Substitutions in a nanobody designed against nuclear transport factor 2

We began with a 118-residue nanobody that sat across helices, strand residues and neighbouring loops of its target, nuclear transport factor 2 from Oligohymenophorea. Every structure and binding outcome here was predicted by computer, and none was measured in an experiment.

Target sequence: MNPAQTIAQQFLQQYYQTLMTNKMGLIQFYTDASHMTYGGQQHDGLKQINEKLESLAFQKIVYKIDDMDVQPGALENSLFIFVTGQLQMDDAETYKFSQSFQILPNGQGGLYVHNDIFRLVY

Starting nanobody: QLQLVESGGGLVQAGGSLRLSCTASGSAFGMGWFRQGPGKEREFVASIFIESGSTYYADSVKGRFTISRDNAKNTLYLQMNSLKSEDTAVYYCAAGDGLVINEKNTHWGKGTRVTVSS

The predicted pose of the binder on its target:
Amino acid sequence: MNPAQTIAQQFLQQYYQTLMTNKMGLIQFYTDASHMTYGGQQHDGLKQINEKLESLAFQKIVYKIDDMDVQPGALENSLFIFVTGQLQMDDAETYKFSQSFQILPNGQGGLYVHNDIFRLVY
Amino acid sequence: QLQLVESGGGLVQAGGSLRLSCTASGSAFGMGWFRQGPGKEREFVASIFIESGSTYYADSVKGRFTISRDNAKNTLYLQMNSLKSEDTAVYYCAAGDGLVINEKNTHWGKGTRVTVSS
């Protein structure tokens, strides 16, 4: 597995594990430069992204990643990640989803989510 | 309890070289070097993610510094070449629990001083 695929796999593991165990902890993956599109609605910067995460009304969520694609991004040391999978909130029906991330270096030795596009797929 | 022990700091003439070492007592997802110069805030120097081997550098050190790791010894290295007076700082080893480095998940060594004389 090449380095980009390894980083993406580790990122997705950490991201979705955080979502399932501590949803509001997801905010640590974002900065004020981040953009989140959730079901077609734009949320820019930490305040709006935090508000969107708070608005997600579930007590339990289970994720299953079906496929992952990874490309180097246009910027140095950036990655573009595309995910398809399935999710279930509480005891509701299982839904398919897609999610795209652009991951950038944060200037402090780590990475952050610069772009995040999430959609349920009906 | 992850512990980090740095070594290799010292006095060196401009244009010279030094190699810093950091031995970790346990596992980390990523390791790196930060530095704090006189009267300045701590700044990022270089990092490496352990499993992928991917490396990242601050622009000010690219081409002059090389980060590497000996997996068997759990030891991180920073090879510093073409040293400048601006590189004078206390160098800190850092280790993180994940790909996102933050205050809560970062372990710091005590630092090793590098002085570059003109």

Numbering runs sequentially along each chain and follows no antibody convention. Along the target's first helix, binder S52 touched P3, T6 and I7, binder E51 hydrogen-bonded to Q10, and binder L99 lay against Q10 and F11. Binder F49 and Y56 met target L111, while binder V100 rested on target F29. Binder F44, S47 and I101 held the target loop around G109, and binder K62 formed a salt bridge with target E76. This was our first working design, meaning the best so far and the one on which each new design was built.

1. The first design was L99->F. The leucine had touched target Q10 and F11, and its backbone had hydrogen-bonded to Q14 and the backbone of L111. Set against the working design, the variant was about equal in predicted binding, so leucine stayed. Phenylalanine also reached target I7 and L111, binder F29 met target Q10, and binder N105 hydrogen-bonded to target Q28. But the Q14 bond disappeared, as did binder V100's contact with target F29. Gains and losses may have cancelled.

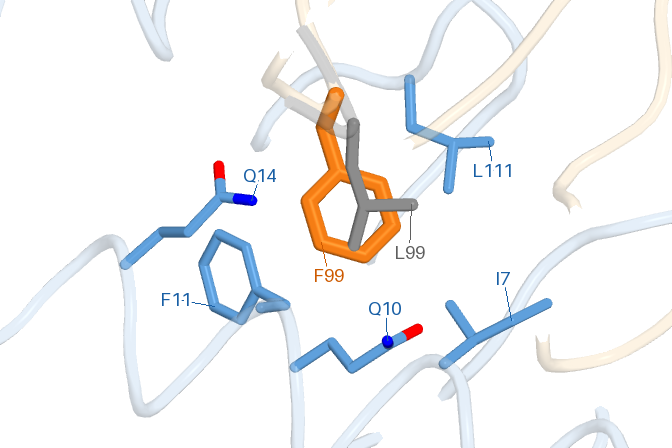
L99->F beside target I7, Q10, F11, Q14 and L111, with the old side chain gray, the new one orange and target residues blue. The close-ups each come from a single predicted structure, whose polar contacts are dashed; the text follows the consensus of the predictions, so the two can differ.

2. Next, L99->S put a small hydroxyl side chain where leucine had met target Q10 and F11. This variant was predicted to bind far less strongly and was dropped. It had no reliable placement on the target, so we had no contacts to inspect. Serine was probably too small and polar to cover F11.

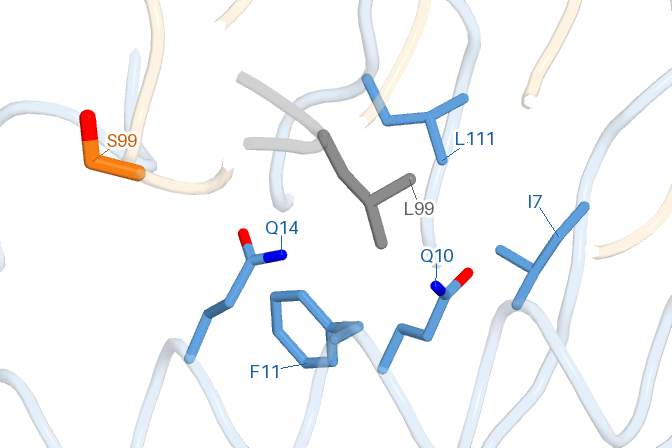
L99->S overlaid on the working design's pose, near target Q10, F11 and L111.

3. L99->N placed an amide at that same spot beside target Q10 and F11. One would expect this variant, from the computation, to bind far more weakly, and we kept leucine. Again no dependable pose emerged. Asparagine roughly resembles leucine in shape, which suggested that the site needed hydrophobic character as well as bulk.

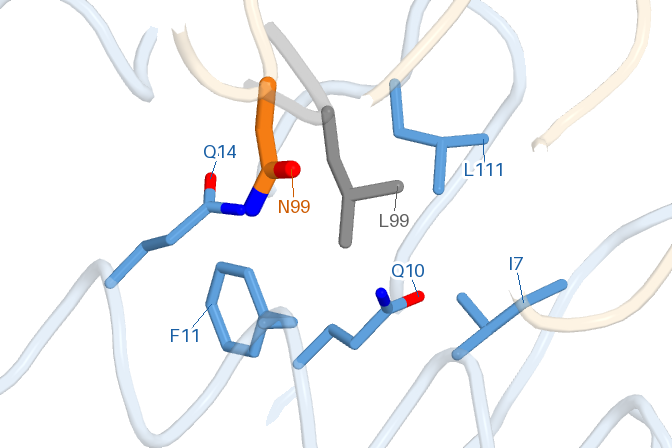
L99->N overlaid on the working design's pose, near target Q10, F11 and L111.

4. F49->V replaced the ring lying on target I7 and L111. The variant was modelled as a much weaker binder and set aside. Its position on the target was uncertain. Valine is hydrophobic too, but it may have been too short to span the helix and the strand.

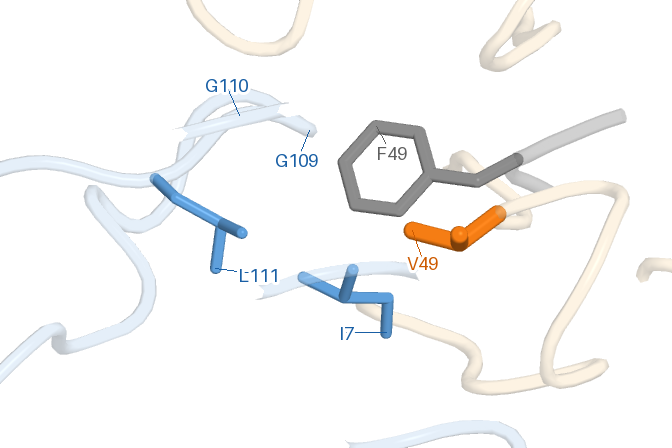
F49->V with target I7, G109, G110 and L111.

5. Y56->R changed the tyrosine resting on target N77, P105 and L111. Once arginine was introduced, the nanobody became a far weaker binder in the prediction, and tyrosine stayed. No convincing complex formed. A flexible, charged side chain was plausibly a poor replacement for a flat ring against proline and leucine.

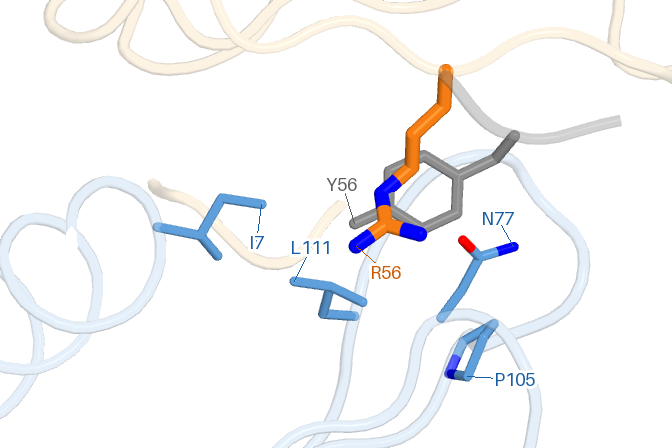
Y56->R with target I7, N77, P105 and L111.

6. L99->I exchanged the leucine on target Q10 and F11 for its isomer. Predicted affinity turned out higher, and this became the working design. Isoleucine kept F11 and both backbone hydrogen bonds, and it now leaned on target L111, while binder F29 took over the contact with Q10. Branching next to the backbone favors an extended chain, which may have suited the backbone pairing with L111.

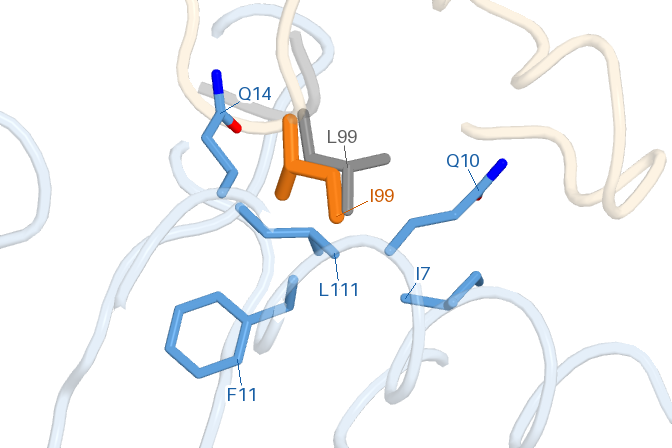
L99->I with target I7, Q10, F11, Q14 and L111.

7. F29->L altered the binder phenylalanine that now touched target Q10. Set against the working design, its computed binding was far inferior, so phenylalanine remained. The variant could not be placed with confidence. The Q10 contact alone hardly explained so large a loss, and perhaps the ring also supported the nanobody's own loops.

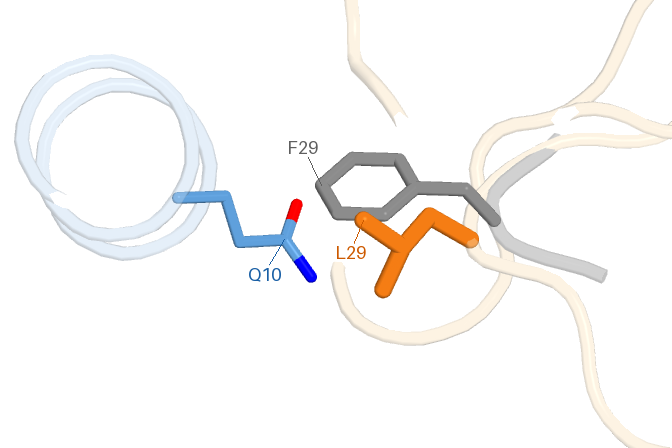
Binder F29->L beside target Q10.

8. I99->A trimmed the side chain on target F11 and L111 to a methyl group. This variant was predicted to bind much less strongly, and isoleucine stayed. No trustworthy pose was found. Alanine can make the same backbone hydrogen bonds, so those bonds probably needed a substantial nonpolar side chain beside them.

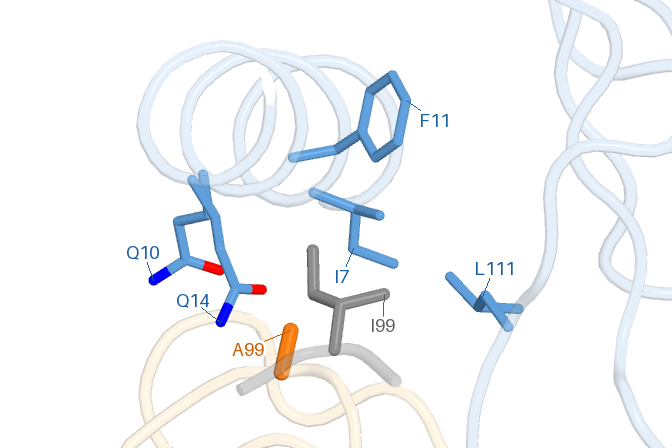
I99->A overlaid on the working design's pose, near target F11, Q14 and L111.

9. Then came F29->H + N102->E. Binder F29 had touched target Q10, while N102 had no consistent partner. One would expect this pair, on the modelling, to bind far more weakly, and neither substitution was kept. The complex was poorly defined. Histidine's polarity or glutamate's charge could have been responsible, and we could not separate them.

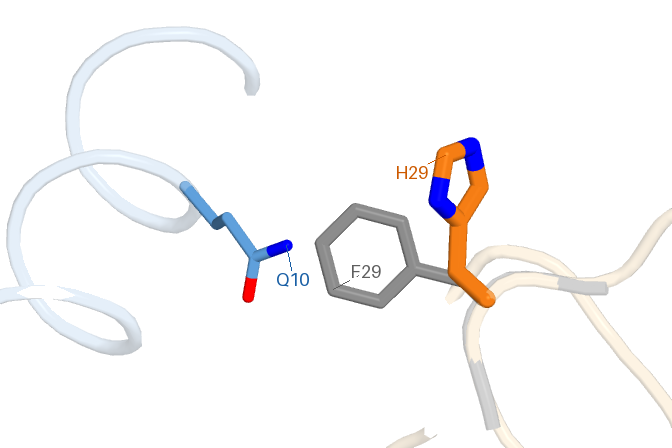
Binder F29->H overlaid on the working design's pose, beside target Q10.

10. F49->T put a small, partly polar residue in place of the ring on target I7 and L111. As a variant of the working design, it was a far weaker predicted binder and was discarded. It found no settled position. Threonine and valine are similar in shape, so their shared result pointed to the missing ring as the likely cause.

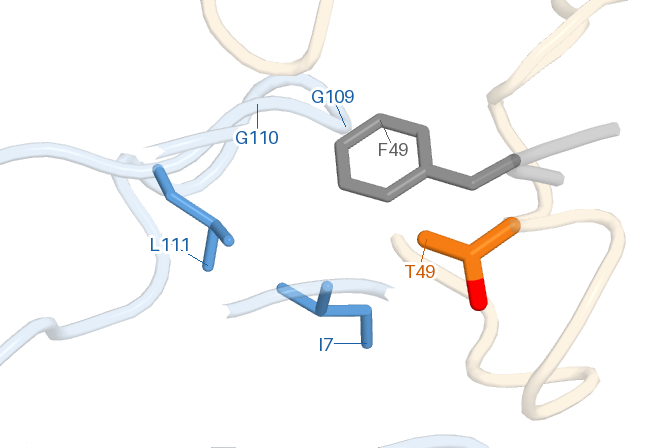
F49->T with target I7, G109, G110 and L111.

11. The next design was E51->D + G98->P. The glutamate had touched target T6 and Q10, hydrogen-bonding to the latter, and the glycine had grazed target Q14. With both introduced, the nanobody became a much weaker binder by computation, and the working design stood. The pose was unreliable. Aspartate might have fallen short of Q10, or proline might have distorted the backbone next to binder I99.

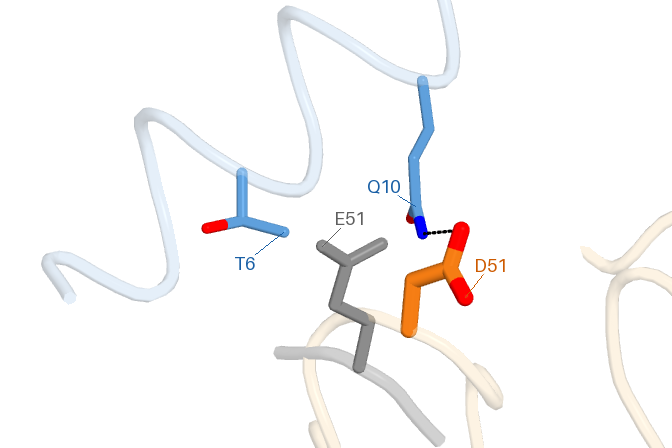
E51->D with target T6 and Q10.

12. V100->F enlarged the residue resting on target F29. Predicted affinity turned out lower, so we retained valine. The new ring still touched target F29, and binder I99 gained a contact with target I7. The contacts did not explain the decline, though the larger ring may have fitted awkwardly.

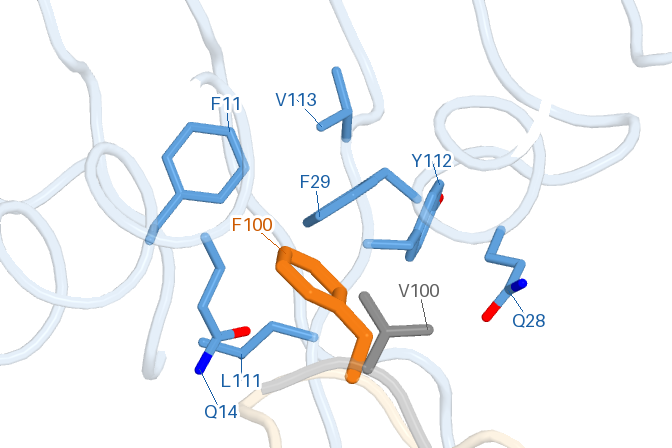
V100->F among target F11, Q14, Q28, F29 and L111.

13. G98->T added a side chain where glycine had only brushed target Q14. Set against the working design, its modelled binding was superior, and we carried it forward. Threonine lay against Q14, although the salt bridge from binder K62 to target E76 was lost. The added contact, or a less flexible loop, may have outweighed that loss.

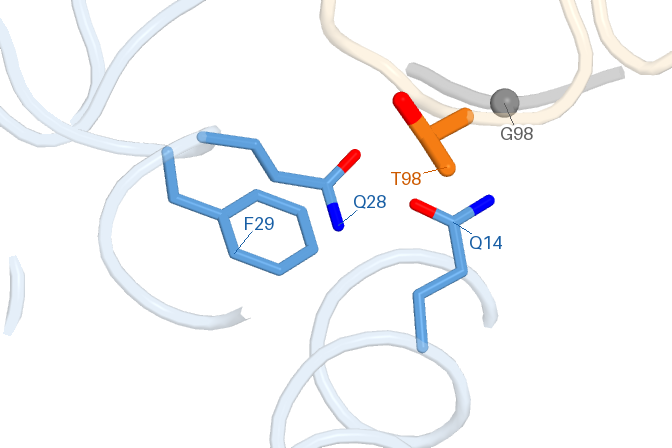
G98->T with target Q14, Q28 and F29.

14. G96->F + I101->A added bulk at one position and removed it at another. G96 had no steady partner, while I101 had touched target G109 and G110 and hydrogen-bonded through its backbone to N106. The variant was predicted to bind far more strongly and became the working design. F96 only grazed target G109, and A101 skimmed Q108 through G110. Elsewhere, binder V100's backbone took up the N106 bond, binder N102 left target Q108 to hydrogen-bond with Q28, and the K62 salt bridge returned, while binder T98 eased off target Q14. The binder loop may have settled into a better fit, but neither substitution could be credited alone.

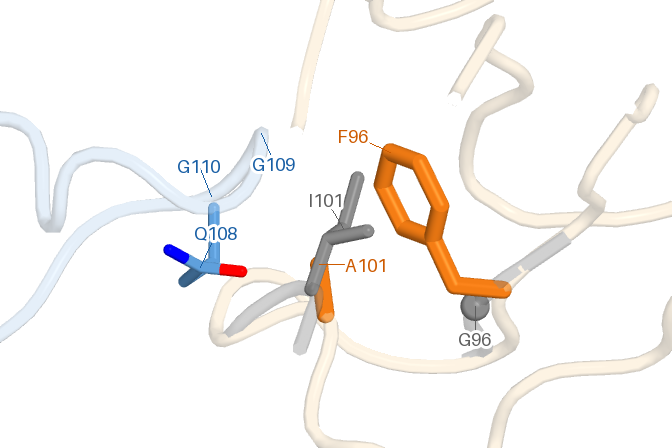
G96->F + I101->A with target Q108, G109 and G110.

15. S54->K + I99->Y introduced two larger residues. The serine had skimmed target P3 and I7, and the isoleucine by now touched target F11, Q14, F29 and L111. One would expect this variant, as modelled, to bind far more weakly, and it was not kept. K54 touched target I7 and hydrogen-bonded to N77. Y99 kept the backbone bonds, reached target I7 and hydrogen-bonded to Q10, but no longer lay against Q14 or F29. Binder T98 regained target Q14, binder F49 shifted from target I7 and L111 to G109, and binder S52 lost target P3. Either newcomer may have crowded F49 off its hydrophobic patch.

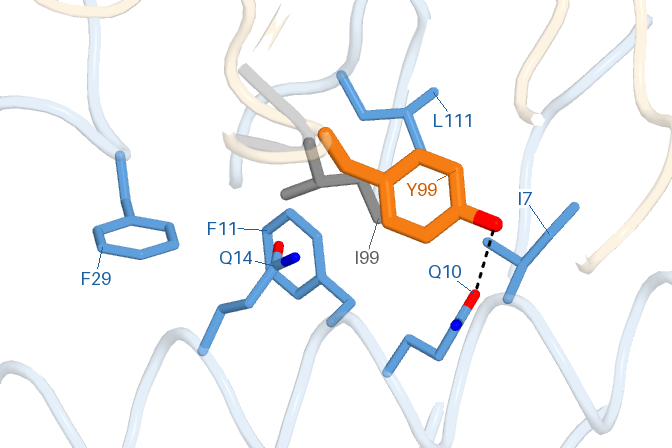
I99->Y with target I7, Q10, F11, Q14, F29 and L111.

16. In T98->G + N102->R, the threonine had lightly touched target Q14 and Q28, and the asparagine had hydrogen-bonded to Q28. The variant was predicted to be about as effective a binder, so the working design stayed. Glycine grazed Q14, arginine lay against Q28 without the hydrogen bond, and binder F49 lost target I7. Threonine may have mattered less in the remodelled loop, or the two substitutions may have offset each other.

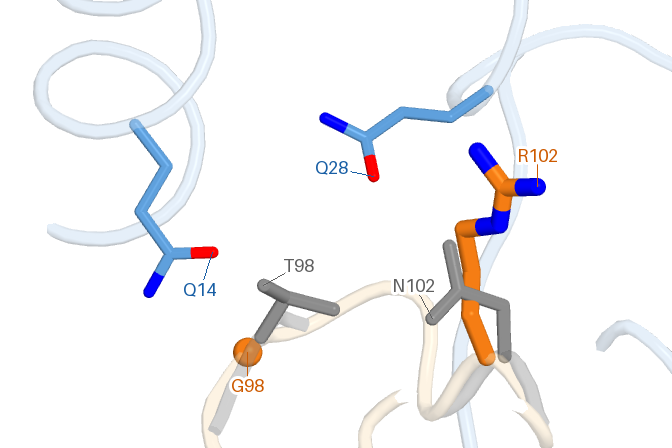
T98->G + N102->R with target Q14 and Q28.

The best overall was design 14, carrying G96->F + G98->T + L99->I + I101->A. Its predicted binding was far better than the starting nanobody's, and its interface was modelled with confidence.

Final sequence: QLQLVESGGGLVQAGGSLRLSCTASGSAFGMGWFRQGPGKEREFVASIFIESGSTYYADSVKGRFTISRDNAKNTLYLQMNSLKSEDTAVYYCAAFDTIVANEKNTHWGKGTRVTVSS

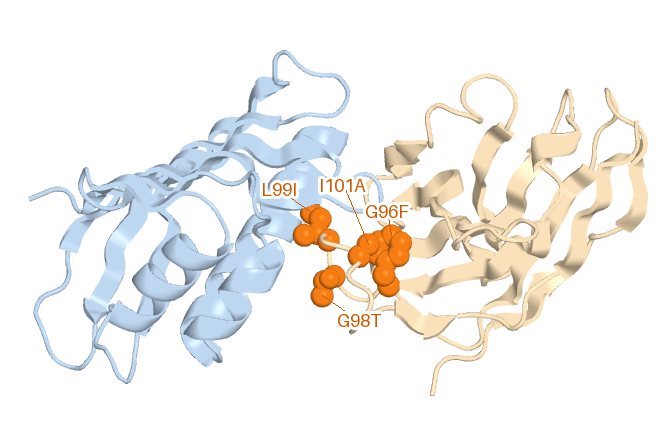
The whole final complex, with the target pale blue, the binder pale orange and side chains that differ from the start as orange spheres.

So what did this target want? The predictions favored hydrophobic cover for target I7, F11, F29 and L111. At binder position 99, isoleucine did best, with its backbone bonded to target Q14 and L111, and leucine and phenylalanine came behind. They favored aromatic rings at binder F49, Y56 and F29, and compact valine over phenylalanine at 100. In the surrounding loop, they preferred F96 together with A101, and threonine at 98, at least before that pair arrived. Binder F44, S47, E51, S52, K62 and N102 completed the interface, though none was varied alone.

The predictions disfavored small or polar residues at 99, short side chains at 49, arginine at 56 and leucine at 29. They also disfavored F29->H + N102->E, E51->D + G98->P and S54->K + I99->Y, each judged only as a pair. The last of these suggested that extra hydrogen bonds were a poor trade for disturbing the hydrophobic contacts at the centre of the site.